Mutating an antibody Fv against a Mesorhizobium DUF982 domain-containing protein

Target, the DUF982 domain-containing protein from Mesorhizobium: MMEAVFPSRTYLSSDDLDMLTRIFADHCQAFRIPAGPEQDDVARLIMVLFISGTDDADDIRAALTASRPVH

Starting Fv (H: marks heavy-chain and L: light-chain residues, numbered sequentially along each chain; target residues have no prefix): VH: EVQLVESGGGLVQPGGSLRLSCAASGFTSDKHAMHWVRQAPGKGLEWVASINPRRGFTYYADSVKGRFTISADTSKNTAYLQMNSLRAEDTAVYYCARASDNIDEAGALLYWGQGTLVTVSS VL: DIQMTQSPSSLSASVGDRVTITCRASQSVSNYLAWYQQKPGKAPKLLIYSASKLQSGVPSRFSGSRSGTDFTLTISSLQPEDFATYYCQQMQLYYGLIVTFGQGTKVEIK

All structures and binding outcomes here are computational predictions, and none comes from an assay.

Trial 1. Swapping in H:His32Gly and L:Tyr32Leu left the binder predicted to be weaker than the reference, the best design so far (here the starting Fv). In CDR-L1, L:Tyr32 had rested on the target's helical Leu45, Val48 and Leu49, while H:His32 in CDR-H1 only grazed Ser52, Gly53 and Thr54. The variant could not be placed reliably, so lost aromatic packing and a loosened CDR-H1 were only possible explanations.

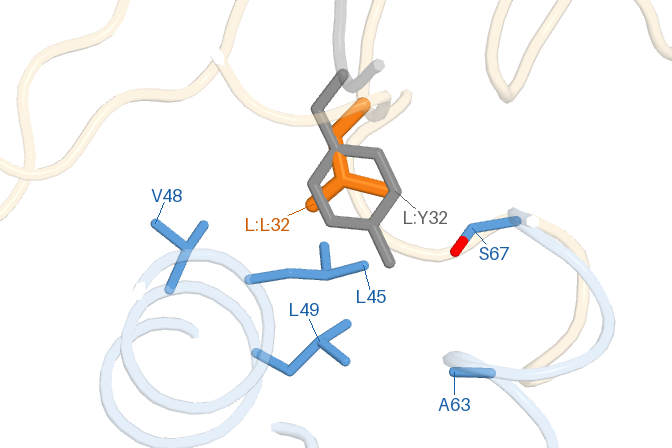
L:Tyr32Leu near target Leu45, Val48 and Leu49, with the old side chain gray, the new one orange and target residues blue. Dashes in these pictures mark polar contacts in a single prediction; the text counts only contacts that most of the models share.

Trial 2. Together, H:Phe57Met, L:Asn31Glu and L:Leu97Trp impaired predicted binding. H:Phe57 in CDR-H2 had lain against Thr10, Phe50 and Ile51, L:Leu97 in CDR-L3 had also met Ile51, and L:Asn31 had brushed Ser67. A flexible methionine and a bulky tryptophan may have fitted poorly around Ile51, but the binding geometry was too uncertain to tell.

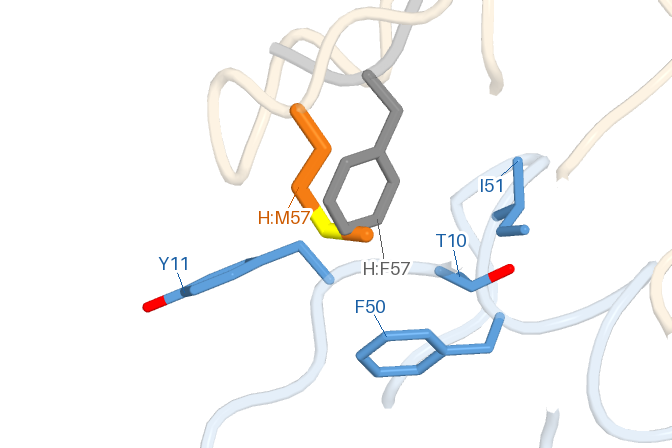
H:Phe57Met near target Thr10, Phe50 and Ile51.

Trial 3. With L:Gln92Thr and L:Tyr95Asp in CDR-L3, the binder ended up much stronger in the prediction. L:Tyr95 had hardly reached Pro7, whereas the aspartate lay against the target's loop residue Arg9, forming a salt bridge and a backbone-to-backbone hydrogen bond. L:Thr92 skimmed Arg44 and Val48 as the glutamine had. Nearby, L:Tyr94 settled against Arg44 and L:Leu93 left Pro7. The new charge pair was the likeliest cause, though it was not tested alone. Both mutations entered the reference.

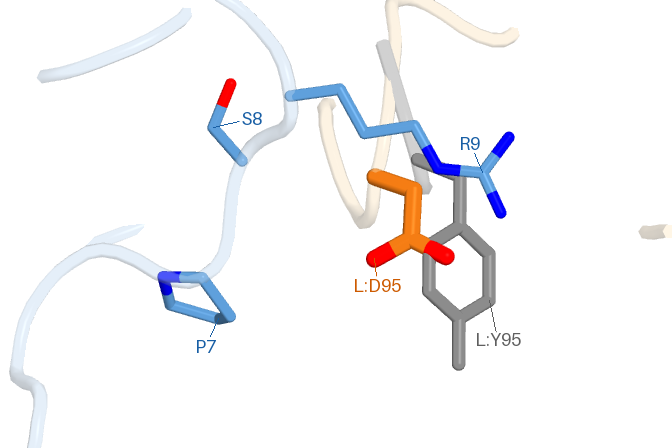
L:Tyr95Asp near target Pro7, Ser8 and Arg9.

Trial 4. The variant with H:Arg55His, H:Phe57Leu and L:Met91Lys was predicted to be a far worse binder than the reference. H:Arg55 in CDR-H2 had formed salt bridges with Asp16 and Asp55, which a shorter, mostly neutral histidine would struggle to keep. Leucine removed the ring beside Phe50, and lysine put a charge where L:Met91 had met hydrophobic Val48. With no dependable model of the complex, each remained a suspect.

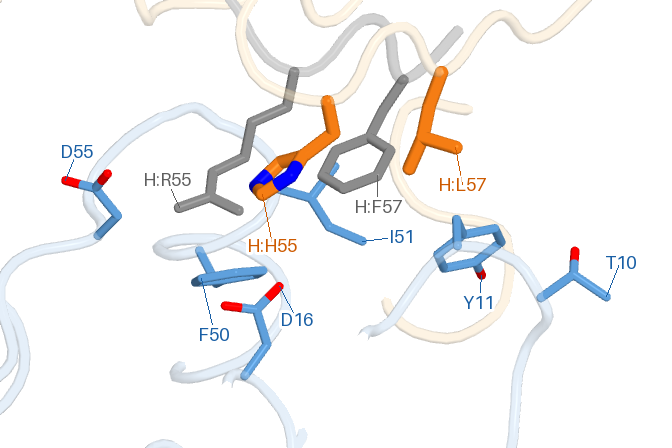
H:Arg55His and H:Phe57Leu near target Asp16, Phe50, Ile51 and Asp55.

Trial 5. After H:Ala33Val, L:Tyr94Phe and L:Asp95Gln, the binder showed a large loss in predicted affinity. H:Val33 kept the alanine's packing and backbone hydrogen bond with Ser52, but the binder shifted. L:Phe94 let go of Arg44, and neutral L:Gln95 gave up Arg9, merely brushing Pro7. H:Asn52 and L:Leu93 also lost their packing on Ile51. This fitted a role for the Arg9 salt bridge without isolating it.

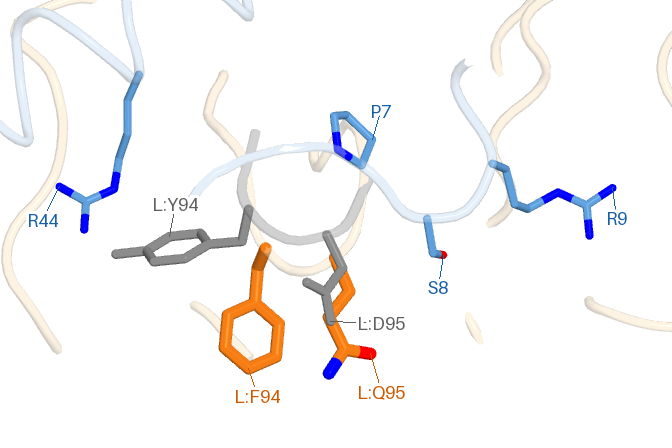
L:Tyr94Phe and L:Asp95Gln near target Pro7, Arg9 and Arg44.

Trial 6. Swapping in H:Asn52Leu, H:Phe57Val and H:Tyr59Phe, all in CDR-H2, left the binder weaker in the model. H:Leu52 lay against Phe50 and Ile51 but could not replace the asparagine's hydrogen bond to the Ile51 backbone. H:Val57 met Leu12 instead of Thr10, Phe50 and Ile51, and H:Phe59 lacked the hydroxyl that had bonded to Thr10. The binder moved, breaking the H:Ala33 backbone bond to Ser52 and the H:Lys31 salt bridge to Asp55. New contacts elsewhere apparently did not make up for these polar anchors.

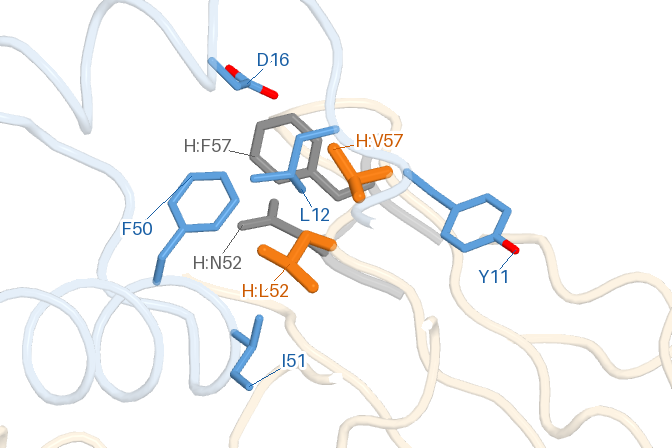
H:Phe57Val and H:Asn52Leu near target Leu12, Phe50 and Ile51, with the old binder laid onto the new pose.

Trial 7. The pair H:Arg55Ile and H:Phe57Trp severely impaired predicted binding. Isoleucine could not supply the arginine's charge to Asp16 and Asp55, and tryptophan may have been too large for the phenylalanine's place beside Phe50 and Ile51. These were inferences from chemistry, since no trustworthy bound arrangement emerged.

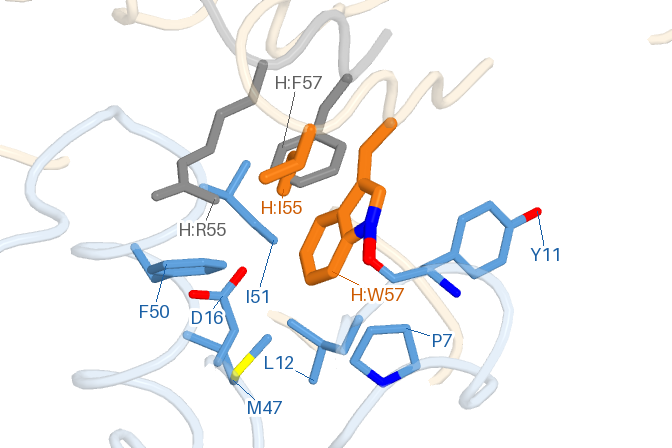
H:Phe57Trp and H:Arg55Ile near target Asp16, Phe50 and Ile51.

Trial 8. With H:Gly107Leu in CDR-H3, the binder ended up stronger in the prediction. The glycine had made no lasting contact, while leucine reached Val48 and Leu49, a natural match for an aliphatic side chain. L:Tyr32 gave up those residues and hydrogen-bonded to the Ala63 backbone. H:Ile103 gained Ala63 and L:Asn31 gained Ser67, although H:Asn52 stopped packing against Ile51. Fuller coverage of the target's helices probably explained the gain, and the leucine joined the reference.

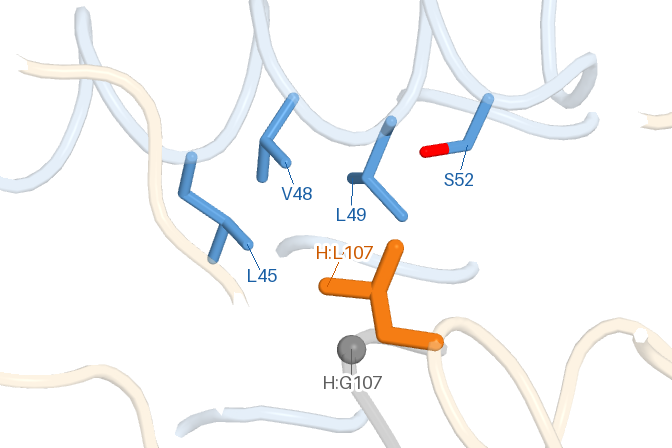
H:Gly107Leu near target Leu45, Val48 and Leu49.

Trial 9. The variant with H:His32Lys, H:Glu105Ile and L:Leu93Tyr was predicted to be about as good a binder as the reference. H:Lys32 turned a glancing contact into packing against Gly53, and position H:105 made no stable contact with either side chain. In CDR-L3, L:Tyr93 kept Met47 and Ile51 and added a hydrogen bond to Thr10, but lost Pro7 and Val48. Gains and losses may have cancelled, and the reference stayed as it was.

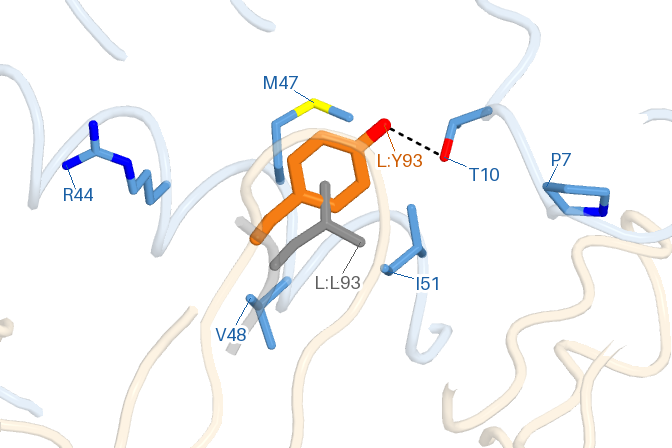
L:Leu93Tyr near target Thr10, Met47, Val48 and Ile51.

Trial 10. After H:His32Val and L:Tyr94Trp, the binder showed a steep drop in predicted affinity. H:Val32 remained at the fringe of Ser52 and Gly53, and L:Trp94 lay against Arg44 as the tyrosine had. H:Ile103 lost Ala63, but such modest contact changes did not explain so large a drop.

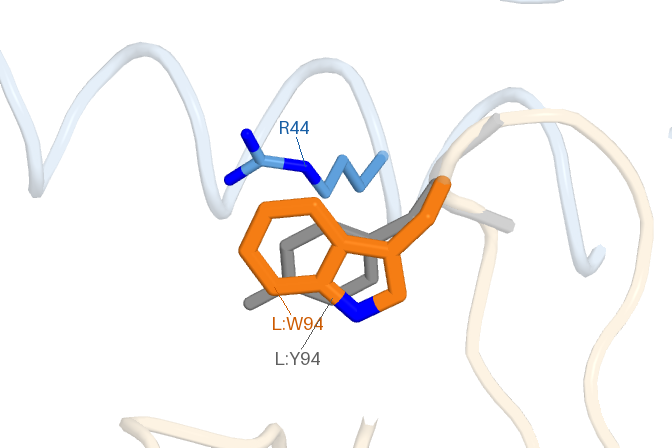
L:Tyr94Trp near target Arg44.

Trial 11. Swapping in L:Ser30Gly, L:Asn31Asp and L:Gly96Ala left the binder predicted to be much weaker. In CDR-L1, glycine lost the serine's contact with Leu45, L:Asp31 loosened from Ser67, and neighboring L:Ser28 no longer hydrogen-bonded to Asp41. In CDR-L3, position L:96 still made no stable contact, yet L:Leu93 lost Val48 and L:Tyr94 lost Arg44. Adding one glycine and removing another may have altered the shapes of both loops.

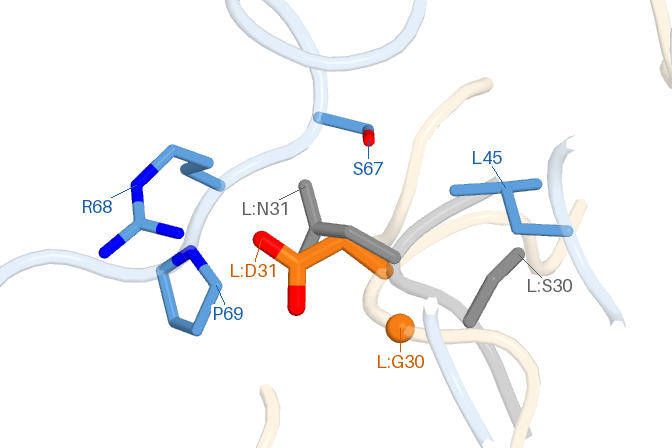
L:Asn31Asp and L:Ser30Gly near target Leu45, Ser67 and Arg68.

Trial 12. On its own, H:Asn52Asp impaired predicted binding. Aspartate touched Ile51 but lost the hydrogen bond to its backbone, presumably because a carboxylate cannot donate a hydrogen as an amide can. H:Phe57 also lost Phe50, and H:Ile103 lost Ala62. A new salt bridge from H:Arg54 to Asp55 did not compensate, suggesting that the donor mattered more than side-chain size.

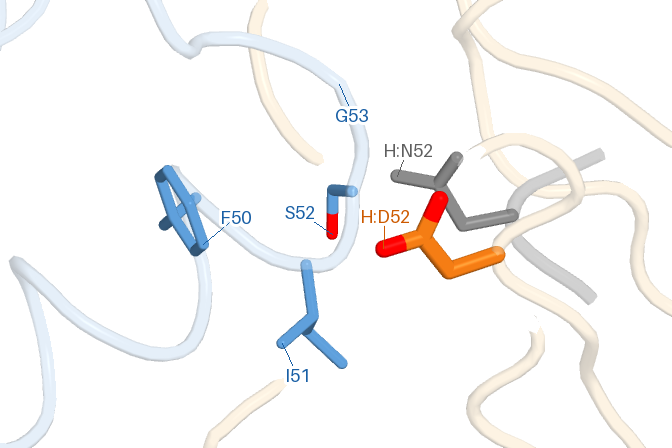
H:Asn52Asp near target Phe50, Ile51 and Ser52.

Trial 13. With H:Asn52Tyr, H:Phe57Tyr and H:Ile103Arg, the binder ended up far weaker in the prediction. The tyrosines replaced the small donor to Ile51 with a large ring and added a hydroxyl near Phe50. Arginine displaced the CDR-H3 isoleucine that had rested on Asp59, Ala62 and Ala63. Crowding was plausible, but the variant's placement was too uncertain to confirm it.

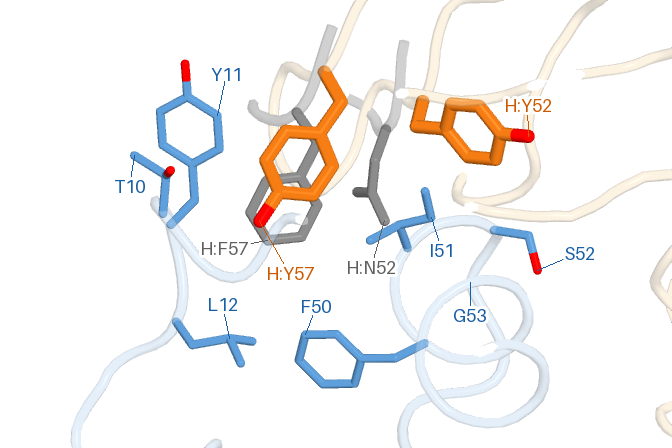
H:Phe57Tyr and H:Asn52Tyr near target Thr10, Phe50 and Ile51.

Trial 14. The variant with H:His32Lys, H:Ala99Glu and L:Leu93Tyr was predicted to be a better binder than the reference. As in trial 9, H:Lys32 met Gly53 and L:Tyr93 hydrogen-bonded to Thr10, but here the tyrosine kept Val48 along with Met47 and Ile51. H:Glu99 just reached Ser52, where the alanine had made no stable contact, and H:Ile103 lost Ala62. The difference from trial 9 could have come from adding H:Glu99, retaining H:Glu105, or both. All three mutations were carried forward.

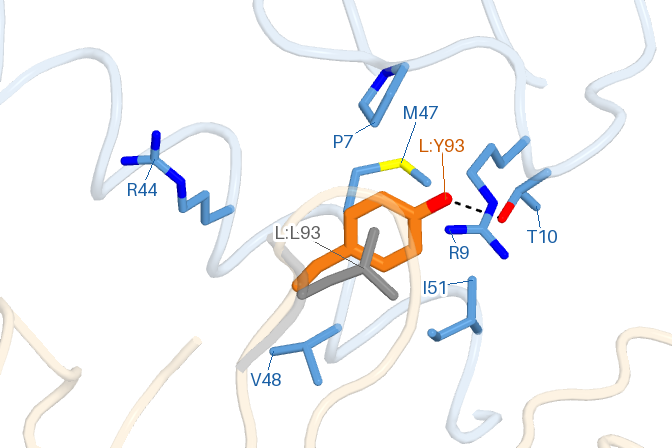
L:Leu93Tyr near target Thr10, Met47, Val48 and Ile51.

Trial 15. After L:Tyr94Gln, the binder showed rough parity in predicted affinity with the reference. Glutamine only skimmed Arg44, where the tyrosine had lain against it. That packing therefore seemed dispensable, and losing it was probably not the main problem in trials 5 and 11. The reference kept its tyrosine.

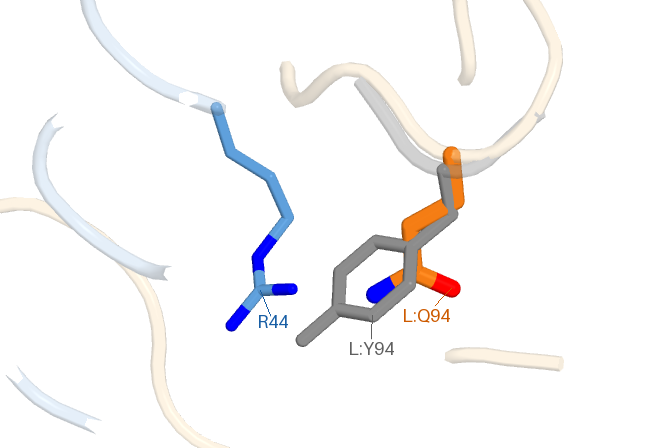
L:Tyr94Gln near target Arg44.

Trial 16. Swapping in H:Leu107Phe left the binder weaker in the model. The ring kept Val48 and Leu49 and added Leu45, but L:Tyr32 lost its packing on Ala63 and L:Asn31 lost Ser67. H:Lys32 also traded Gly53 for a hydrogen bond to Thr54. Leucine had seemingly filled the space that glycine left empty, whereas phenylalanine was bulky enough to disturb its neighbors. The leucine was retained.

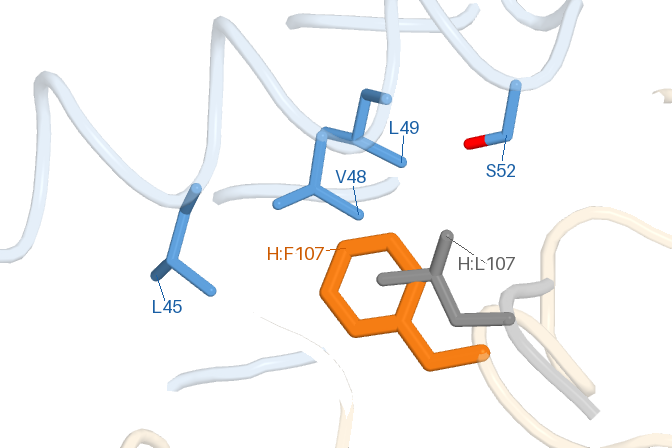
H:Leu107Phe near target Leu45, Val48 and Leu49.

The best design overall came from trial 14 and carried H:His32Lys, H:Ala99Glu, H:Gly107Leu, L:Gln92Thr, L:Leu93Tyr and L:Tyr95Asp. It was predicted to bind far better than the starting Fv, and its interface was modelled with confidence.

Final Fv: VH: EVQLVESGGGLVQPGGSLRLSCAASGFTSDKKAMHWVRQAPGKGLEWVASINPRRGFTYYADSVKGRFTISADTSKNTAYLQMNSLRAEDTAVYYCARESDNIDEALALLYWGQGTLVTVSS VL: DIQMTQSPSSLSASVGDRVTITCRASQSVSNYLAWYQQKPGKAPKLLIYSASKLQSGVPSRFSGSRSGTDFTLTISSLQPEDFATYYCQQMTYYDGLIVTFGQGTKVEIK

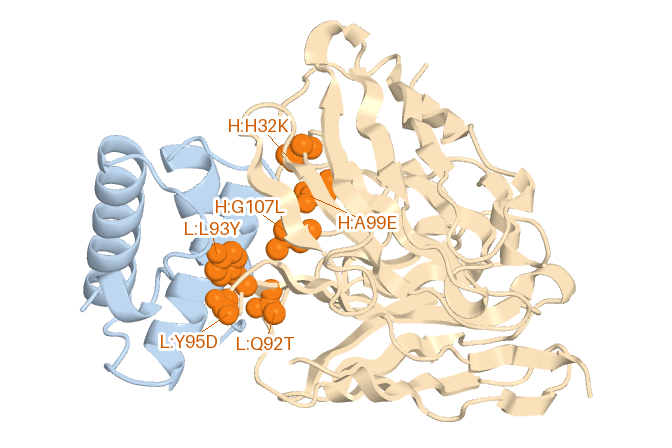
The final complex, with the target pale blue, the binder pale orange and side chains that differ from the start as orange spheres.

For this target, the predictions favored close-fitting hydrophobic cover on the helix from Leu45 to Ile51. That meant a medium aliphatic side chain at H:107 for Val48 and Leu49, phenylalanine at H:57 for Phe50 and Ile51, leucine at L:97, and tyrosines at L:32 and L:93. Around this patch they favored matched polar partners: an acid at L:95 for Arg9, arginine at H:55 for Asp16 and Asp55, an amide donor at H:52 for the Ile51 backbone, and hydroxyls at H:59 and L:93 for Thr10. The H:Ala33 backbone bond to Ser52 and the CDR-L1 contacts with Asp41, Leu45 and Ser67 also looked worth keeping, while L:94 tolerated glutamine.

The predictions argued most directly against an acid at H:52 and an aromatic ring at H:107. Every variant that replaced H:Arg55 or H:Phe57 was also predicted to bind worse, though those mutations always came with others.